# Designing a nanobody against biotin carboxyl carrier protein

The target was the bacterial biotin carboxyl carrier protein of acetyl-CoA carboxylase.

Target sequence: MADKKKETDVKKVRELVEMMKENDLVEIEIVDGENKILLKRPQPTQPVVNQVPMPAAPAAPQAPAPQAAAPAPAQAEAAPAQDEGLDEIIAPMVGTFYTAPSPDSDPYVKVGSKVDPDTVVCIVEAMKVMNEIKAETTGTIVEVLRKAGEAVEYGQPLFKVKPD

Starting nanobody, numbered sequentially rather than by an antibody scheme: QVQLQESGGGLVQAGGSLRLSCATSTHSFSIKSMAWFRQAPGKEREFVAVLNTPNGRTDYANSVKNRFTISRDNAKNTVYLQMNSLKPEDTAVYYCAALTGNFWSIRPSRYGNWGQGTQVTVSS

This is the structural model for those sequences.
């Protein structure tokens, strides 16, 4: 009669995991007096993005000549040494920064783009509301300071602009 | 319309210090940048210092770096310029300026709100 040692706890955990998988549950928490079991799993259809990032995606297109950066060191033009200062477009609110109206769209602006006060340069999404951000100044975009999907705070710089 | 009033100018010996003040009348929450500019006789108005109101970031002209400090007292709606180690070439009319757009600039042409100026004279 020598069974039933600690393996019982492991078996129960395995049963819970199976139940989670079969029912597409993401989280189960069981509290039994002084014991607490919390199980969480990544969503099966939205895989763990960090974990299997697809380094593997030899989808070929991955061999873009991403060094395009190299050919884009065009300081847009002679950053005239006599100017010294650049303007910055700043975030008017807290939210999530996006450079384009949708993931598949071209960005509103990029390095070298000319802007005027009414030019939309990005979106800041706050509370499910997409807020178009206008440049409110005139000049040429020299640098994009934030990445799409990045959180931004009030007053945080978003773009550097060489004023006309 | 933002109204700005400078004070604190005067005559001082080289190596001395002055503290300029710029009080704002209203709408301080709409101001995104406060800056100091100066204009010597016969010259164009030049940048001295700027403060980004939302996040407190500052920048300075190279000619005043490490000698001048811009700061703000939100409770008094006042921006200060502490000027140390003054030199005769610092002699100018100092102007306070405010910017209400959601951008940050060191160029005078971007600022639409100006005070009347306060004279600073540094004798050698």

All structures and changes in binding described here were predicted by computer, and none was measured experimentally.

## CDR3 and the neighbouring CDR1

Step 1 changed the nanobody's phenylalanine 103 to isoleucine, and predicted binding was stronger. Phe103 had rested against the target's Glu136 and Thr137. As the binder repositioned, Ile103 kept those contacts and added Asp87 and Ile89, although Asn102 and Arg110 of the binder each lost a packing contact. A compact, branched side chain probably fitted between these two target segments better than a flat ring. The mutation was kept.

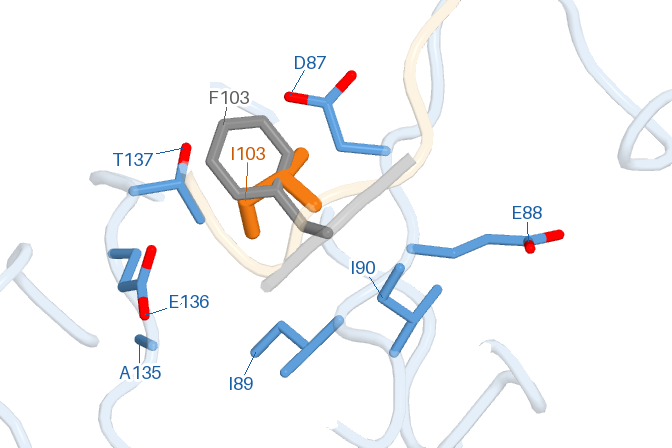
Phenylalanine 103 to isoleucine near the target's Asp87, Ile89, Glu136 and Thr137, with the old binder laid onto the new pose, the old side chain gray, the new one orange and target residues blue. Only one of the repeated predictions is pictured each time, with dashes for its possible hydrogen bonds; the text follows the consensus of the predictions, so the two can differ.

Step 2 combined phenylalanine 29 to leucine with isoleucine 31 to valine, and ranked level with the best design so far. Neither CDR1 position touched the target consistently before or after. Both mutations were dropped.

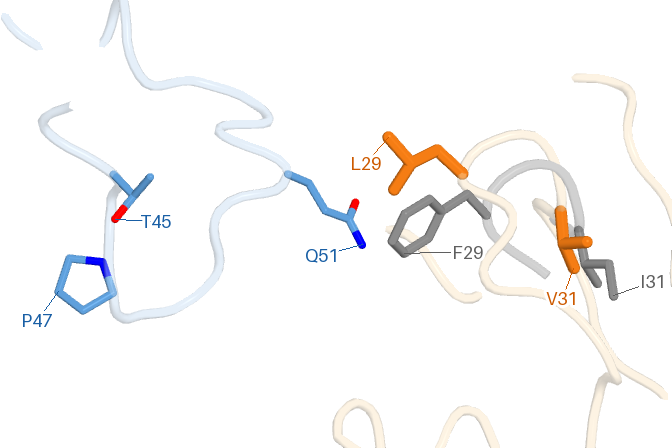
Phenylalanine 29 to leucine and isoleucine 31 to valine, shown with the target's Thr45, Pro47 and Gln51.

## CDR2 beside the target's Tyr154 and Gly155

In step 3, asparagine 52 to glutamine and proline 54 to isoleucine together strengthened the modelled interaction. Asn52 had by then only grazed the target's Ile90 and Gly155, whereas the longer Gln52 formed a hydrogen bond to the Gly155 backbone. Ile54 lay against the target's Tyr154, as the proline had. The extra reach of glutamine was a plausible cause, but neither mutation was tried alone. Both were carried forward.

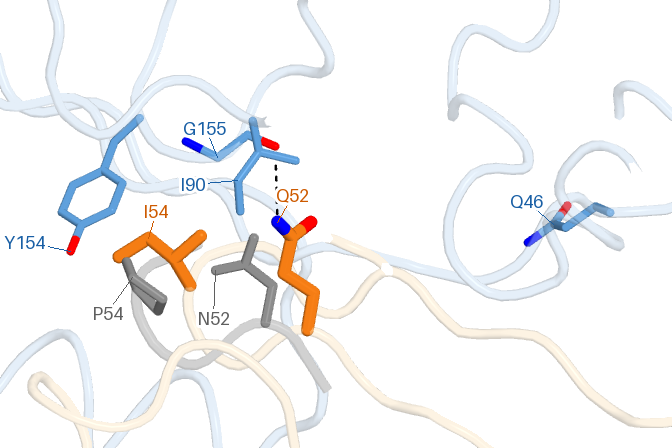
Asparagine 52 to glutamine and proline 54 to isoleucine, with the target's Ile90, Tyr154 and Gly155.

## The target's acidic pair, Asp87 and Glu88

Step 4, arginine 110 to leucine, scored above the best design so far and was retained. Arg110 had made a salt bridge with the target's Asp87 and a hydrogen bond to Thr137, and Leu110 merely brushed this area. In the adjusted pose, however, the binder's Arg107 took over both interactions. The two arginines may have been competing for a site that one served better.

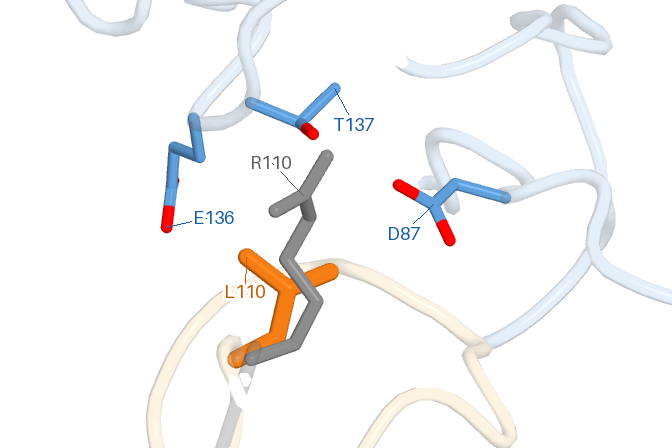
Arginine 110 to leucine near the target's Asp87, Glu136 and Thr137, with the old binder overlaid on the new pose.

When step 5 changed arginine 107 to tyrosine, predicted binding became much weaker. Tyr107 still touched the target's Asp87 and Pro163 and found a hydrogen bond to the Gly85 backbone, but the salt bridge to Asp87 and the bond to Thr137 disappeared. A neutral ring apparently could not replace a positive group at this acidic site, so Arg107 stayed.

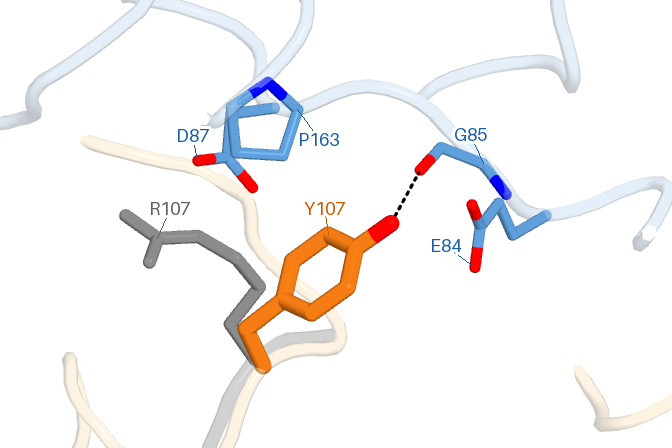
Arginine 107 to tyrosine beside the target's Gly85, Asp87 and Pro163, with the old binder overlaid on the new pose.

Step 6, arginine 57 to asparagine, ranked far worse. Arg57 in CDR2 had formed a salt bridge with the target's Glu88, while the short, uncharged asparagine made only a glancing contact with Ala78. Loss of the charge pair was the likely cause, and the arginine was kept.

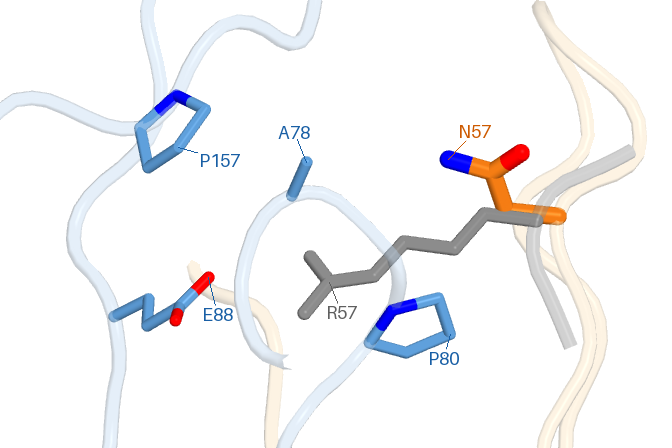
Arginine 57 to asparagine, shown with the target's Ala78, Glu88 and Pro157.

## CDR1 and the middle of CDR3

Step 7 tried phenylalanine 29 to leucine alone, and predicted binding was essentially unchanged. As in step 2, neither side chain had a lasting contact with the target. The mutation was not adopted.

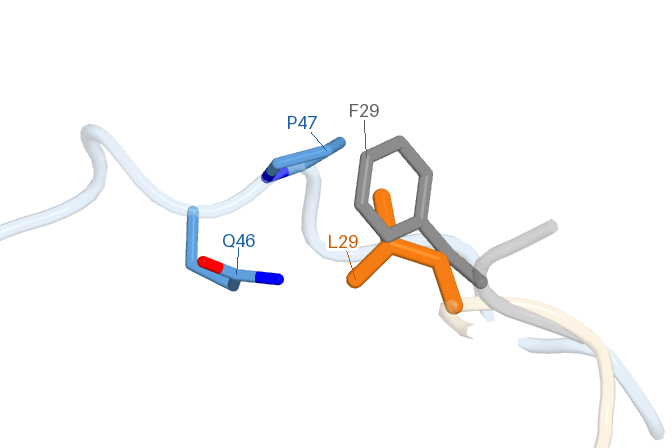
Phenylalanine 29 to leucine with the target's Gln46 and Pro47, the old binder superimposed on the new pose.

Step 8 paired glycine 101 to lysine with serine 105 to threonine, and the modelled interaction grew stronger. Gly101 had scarcely reached the target's Glu136, but Lys101 lay against it, bringing a positive charge nearby without a modelled salt bridge. Thr105 preserved the serine's hydrogen bond to the target's Asp87 and added packing there, presumably through its extra methyl group. Either mutation could have contributed, and both joined the best design so far.

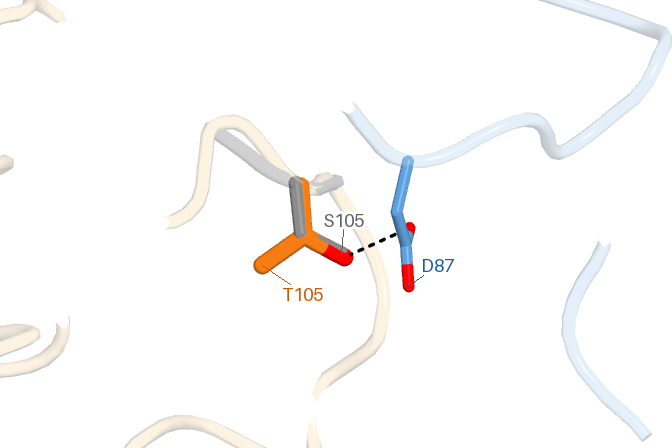
Serine 105 to threonine beside the target's Asp87.

## CDR2 and the CDR3 contact with the target's strand

In step 9, aspartate 59 to asparagine left the ranking about the same. Neither residue engaged the target consistently, so removing the charge seemed to matter little. Asp59 remained.

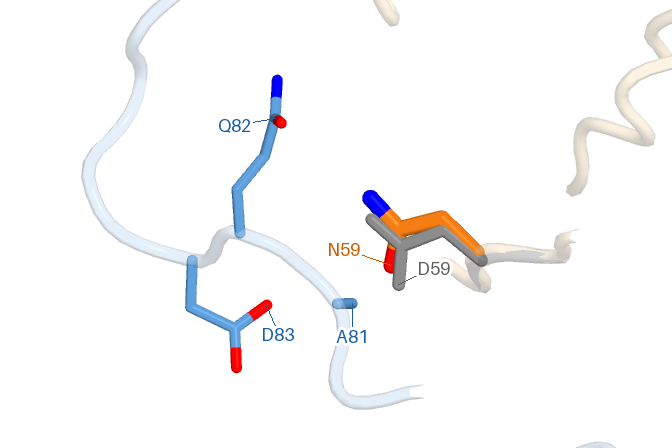
Aspartate 59 to asparagine with the target's Ala81, Gln82 and Asp83, the old binder superimposed on the new pose.

Step 10 introduced glutamine 52 to glutamate and isoleucine 103 to tyrosine, and scored far below the best design so far. The complex could not be modelled reliably, so the new contacts were unknown. Unlike glutamine, glutamate cannot normally donate a hydrogen bond to a partner such as the target's Gly155 backbone, and tyrosine restored a bulky ring where isoleucine had outranked phenylalanine. Either might have been responsible, and both were discarded.

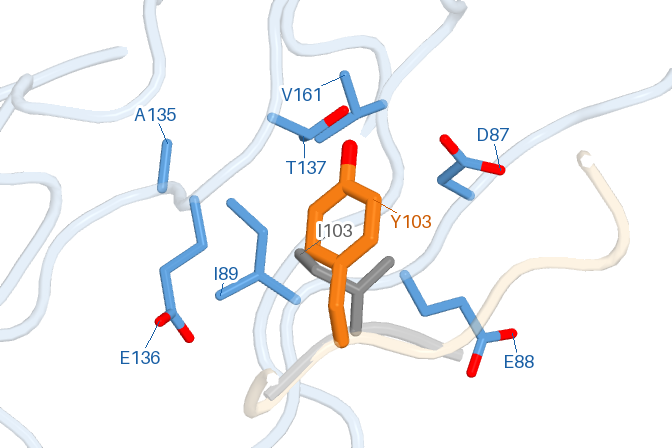
Isoleucine 103 to tyrosine among the target's Asp87, Ile89, Glu136 and Thr137, with the variant laid onto the earlier design's pose.

With lysine 101 to arginine and asparagine 102 to methionine in step 11, predicted binding was far weaker. Arg101 bonded to the backbone of the target's Glu136. Met102 kept the main-chain bonds to Ile90 and Glu136 and added packing with Ile90 and Tyr154, but lost asparagine's side-chain hydrogen bond to Glu136. Nearby, the binder's Ile103 lost contact with Asp87 and Ile89, and Thr105 lost its packing with Asp87. The pair seemed to have unseated the loop, and neither mutation was kept.

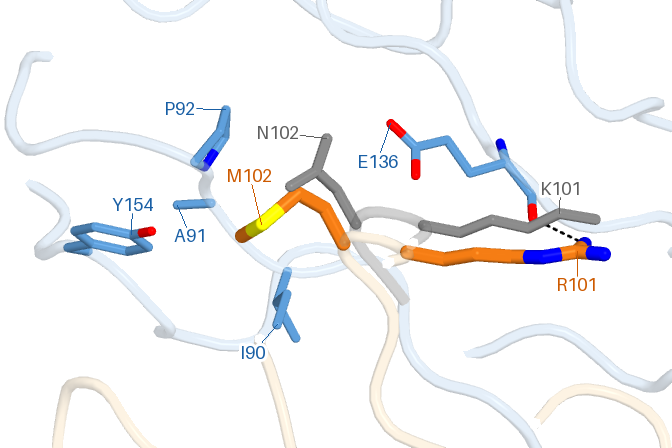
Lysine 101 to arginine and asparagine 102 to methionine, with the target's Ile90, Pro92, Glu136 and Tyr154.

Step 12, lysine 101 to asparagine with arginine 107 to tryptophan, also ranked far worse and was set aside. No trustworthy arrangement of the complex emerged. The mutations removed positive charges beside the target's Glu136 and Asp87. Step 5 suggested that losing Arg107 might have been enough, though a role for position 101 could not be excluded.

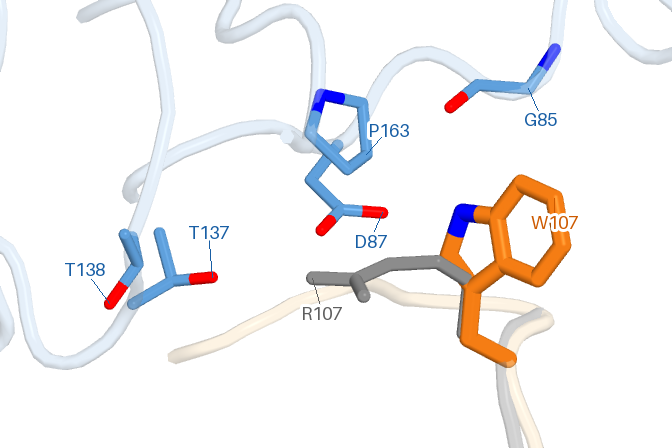
Arginine 107 to tryptophan near the target's Asp87, Thr137 and Pro163, with the variant laid onto the earlier design's pose.

In step 13, arginine 57 to tyrosine and tryptophan 104 to asparagine greatly weakened the modelled interaction. Tyr57 made no persistent contact, so the salt bridge to the target's Glu88 was gone. Asn104 kept the main-chain bond to Glu88 and traded the ring's packing there for another hydrogen bond and contact with Ile90. The binder shifted to touch the target's Gln82, losing its Gln52 bond to Gly155 and its Thr105 packing with Asp87. Because removing Arg57 alone had been costly, the tryptophan's contribution remained uncertain. Both mutations were rejected.

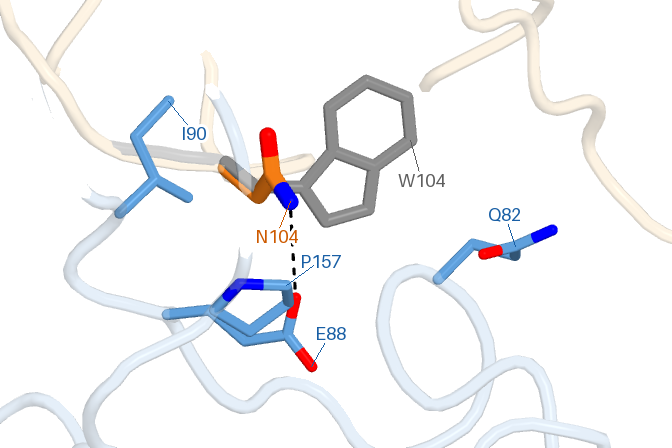
Tryptophan 104 to asparagine, shown with the target's Gln82, Glu88 and Ile90.

## Around the target's Tyr154 and Asp87

Step 14 changed lysine 32 to arginine in CDR1, with no clear effect on predicted binding. Both residues formed a hydrogen bond to the target's Tyr154, and arginine also lay against it. The added contact brought no evident benefit, so Lys32 stayed.

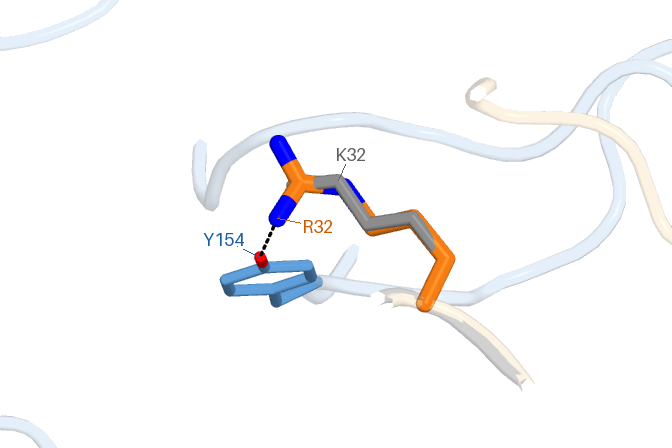
Lysine 32 to arginine beside the target's Tyr154, with the old binder overlaid on the new pose.

Step 15, threonine 105 to methionine, scored well below the best design so far. Met105 still touched the target's Asp87 but had no hydroxyl to bond with it, and the binder's Arg107 lost its hydrogen bond to Thr137. The small hydroxyl-bearing residue had probably helped organize this polar cluster, and Thr105 was retained.

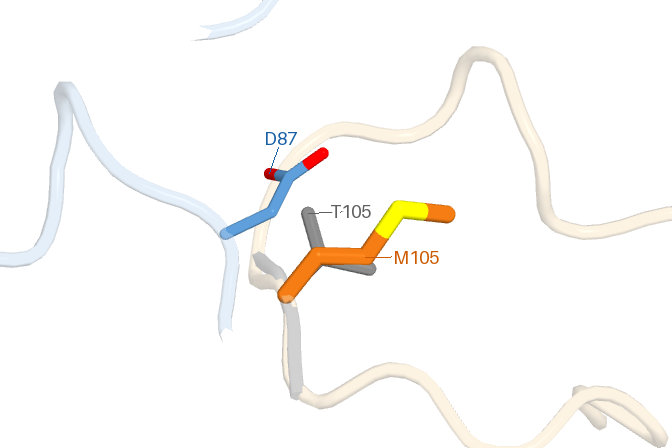
Threonine 105 to methionine beside the target's Asp87, with the old binder overlaid on the new pose.

Step 16 combined isoleucine 54 to valine with aspartate 59 to glutamate, and ranked about the same. Valine rested on the target's Tyr154 as isoleucine had, while position 59 still had no regular partner. Neither mutation was carried forward.

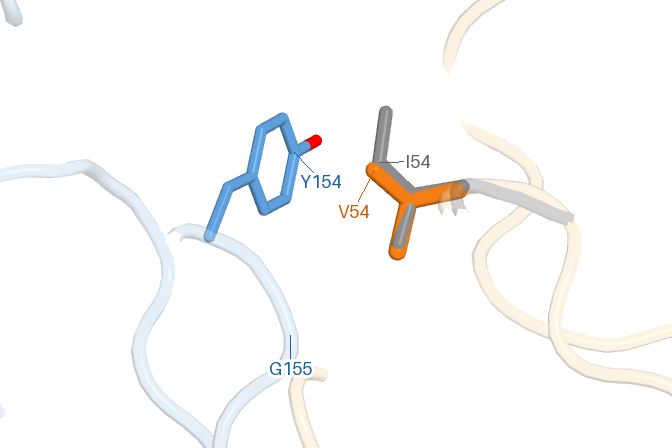
Isoleucine 54 to valine near the target's Tyr154 and Gly155, with the old binder overlaid on the new pose.

## The interface as a whole

The best design overall came from step 8 and carried Gln52, Ile54, Lys101, Ile103, Thr105 and Leu110. It ranked far better than the starting nanobody, and its interface was predicted with confidence.

Final sequence: QVQLQESGGGLVQAGGSLRLSCATSTHSFSIKSMAWFRQAPGKEREFVAVLQTINGRTDYANSVKNRFTISRDNAKNTVYLQMNSLKPEDTAVYYCAALTKNIWTIRPSLYGNWGQGTQVTVSS

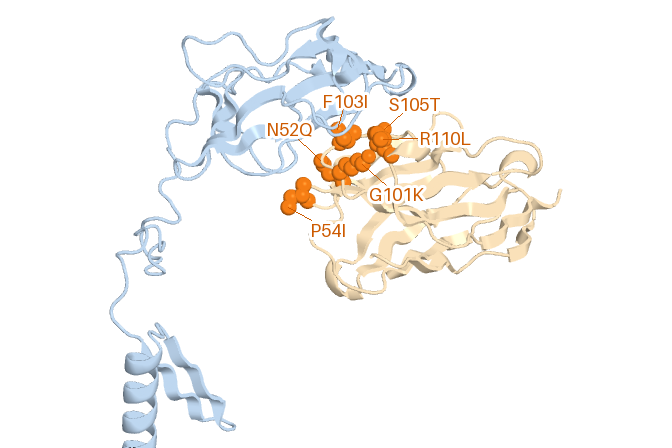
The whole final complex, with the target pale blue, the binder pale orange and side chains that differ from the start as orange spheres.

The predictions favored a CDR3 whose backbone bonded to the target's strand, with Asn102 opposite the target's Ile90 and Trp104 opposite its Glu88. Between them, position 103 was better served by a branched aliphatic side chain than by a ring. The target's acidic residues were best met by polar or positive partners: Arg57 for Glu88, Arg107 and the hydroxyl of Thr105 for Asp87, and Asn102, with Lys101 alongside, for Glu136.

Around the target's Tyr154 and Gly155, the favored design placed glutamine at binder position 52, while lysine or arginine at 32 and isoleucine or valine at 54 ranked alike. The substitutions tried at 29, 31 and 59 made little difference.

The predictions argued most clearly against removing Arg57 or Arg107, or exchanging the hydroxyl at 105 for a long hydrophobic chain. Glutamate at 52, methionine at 102, tyrosine at 103 and asparagine at 104 were suspect only as members of pairs. Positive charge was favored where it had its own partner, and with Arg107 available to meet the target's Asp87, leucine at 110 ranked better than a second arginine.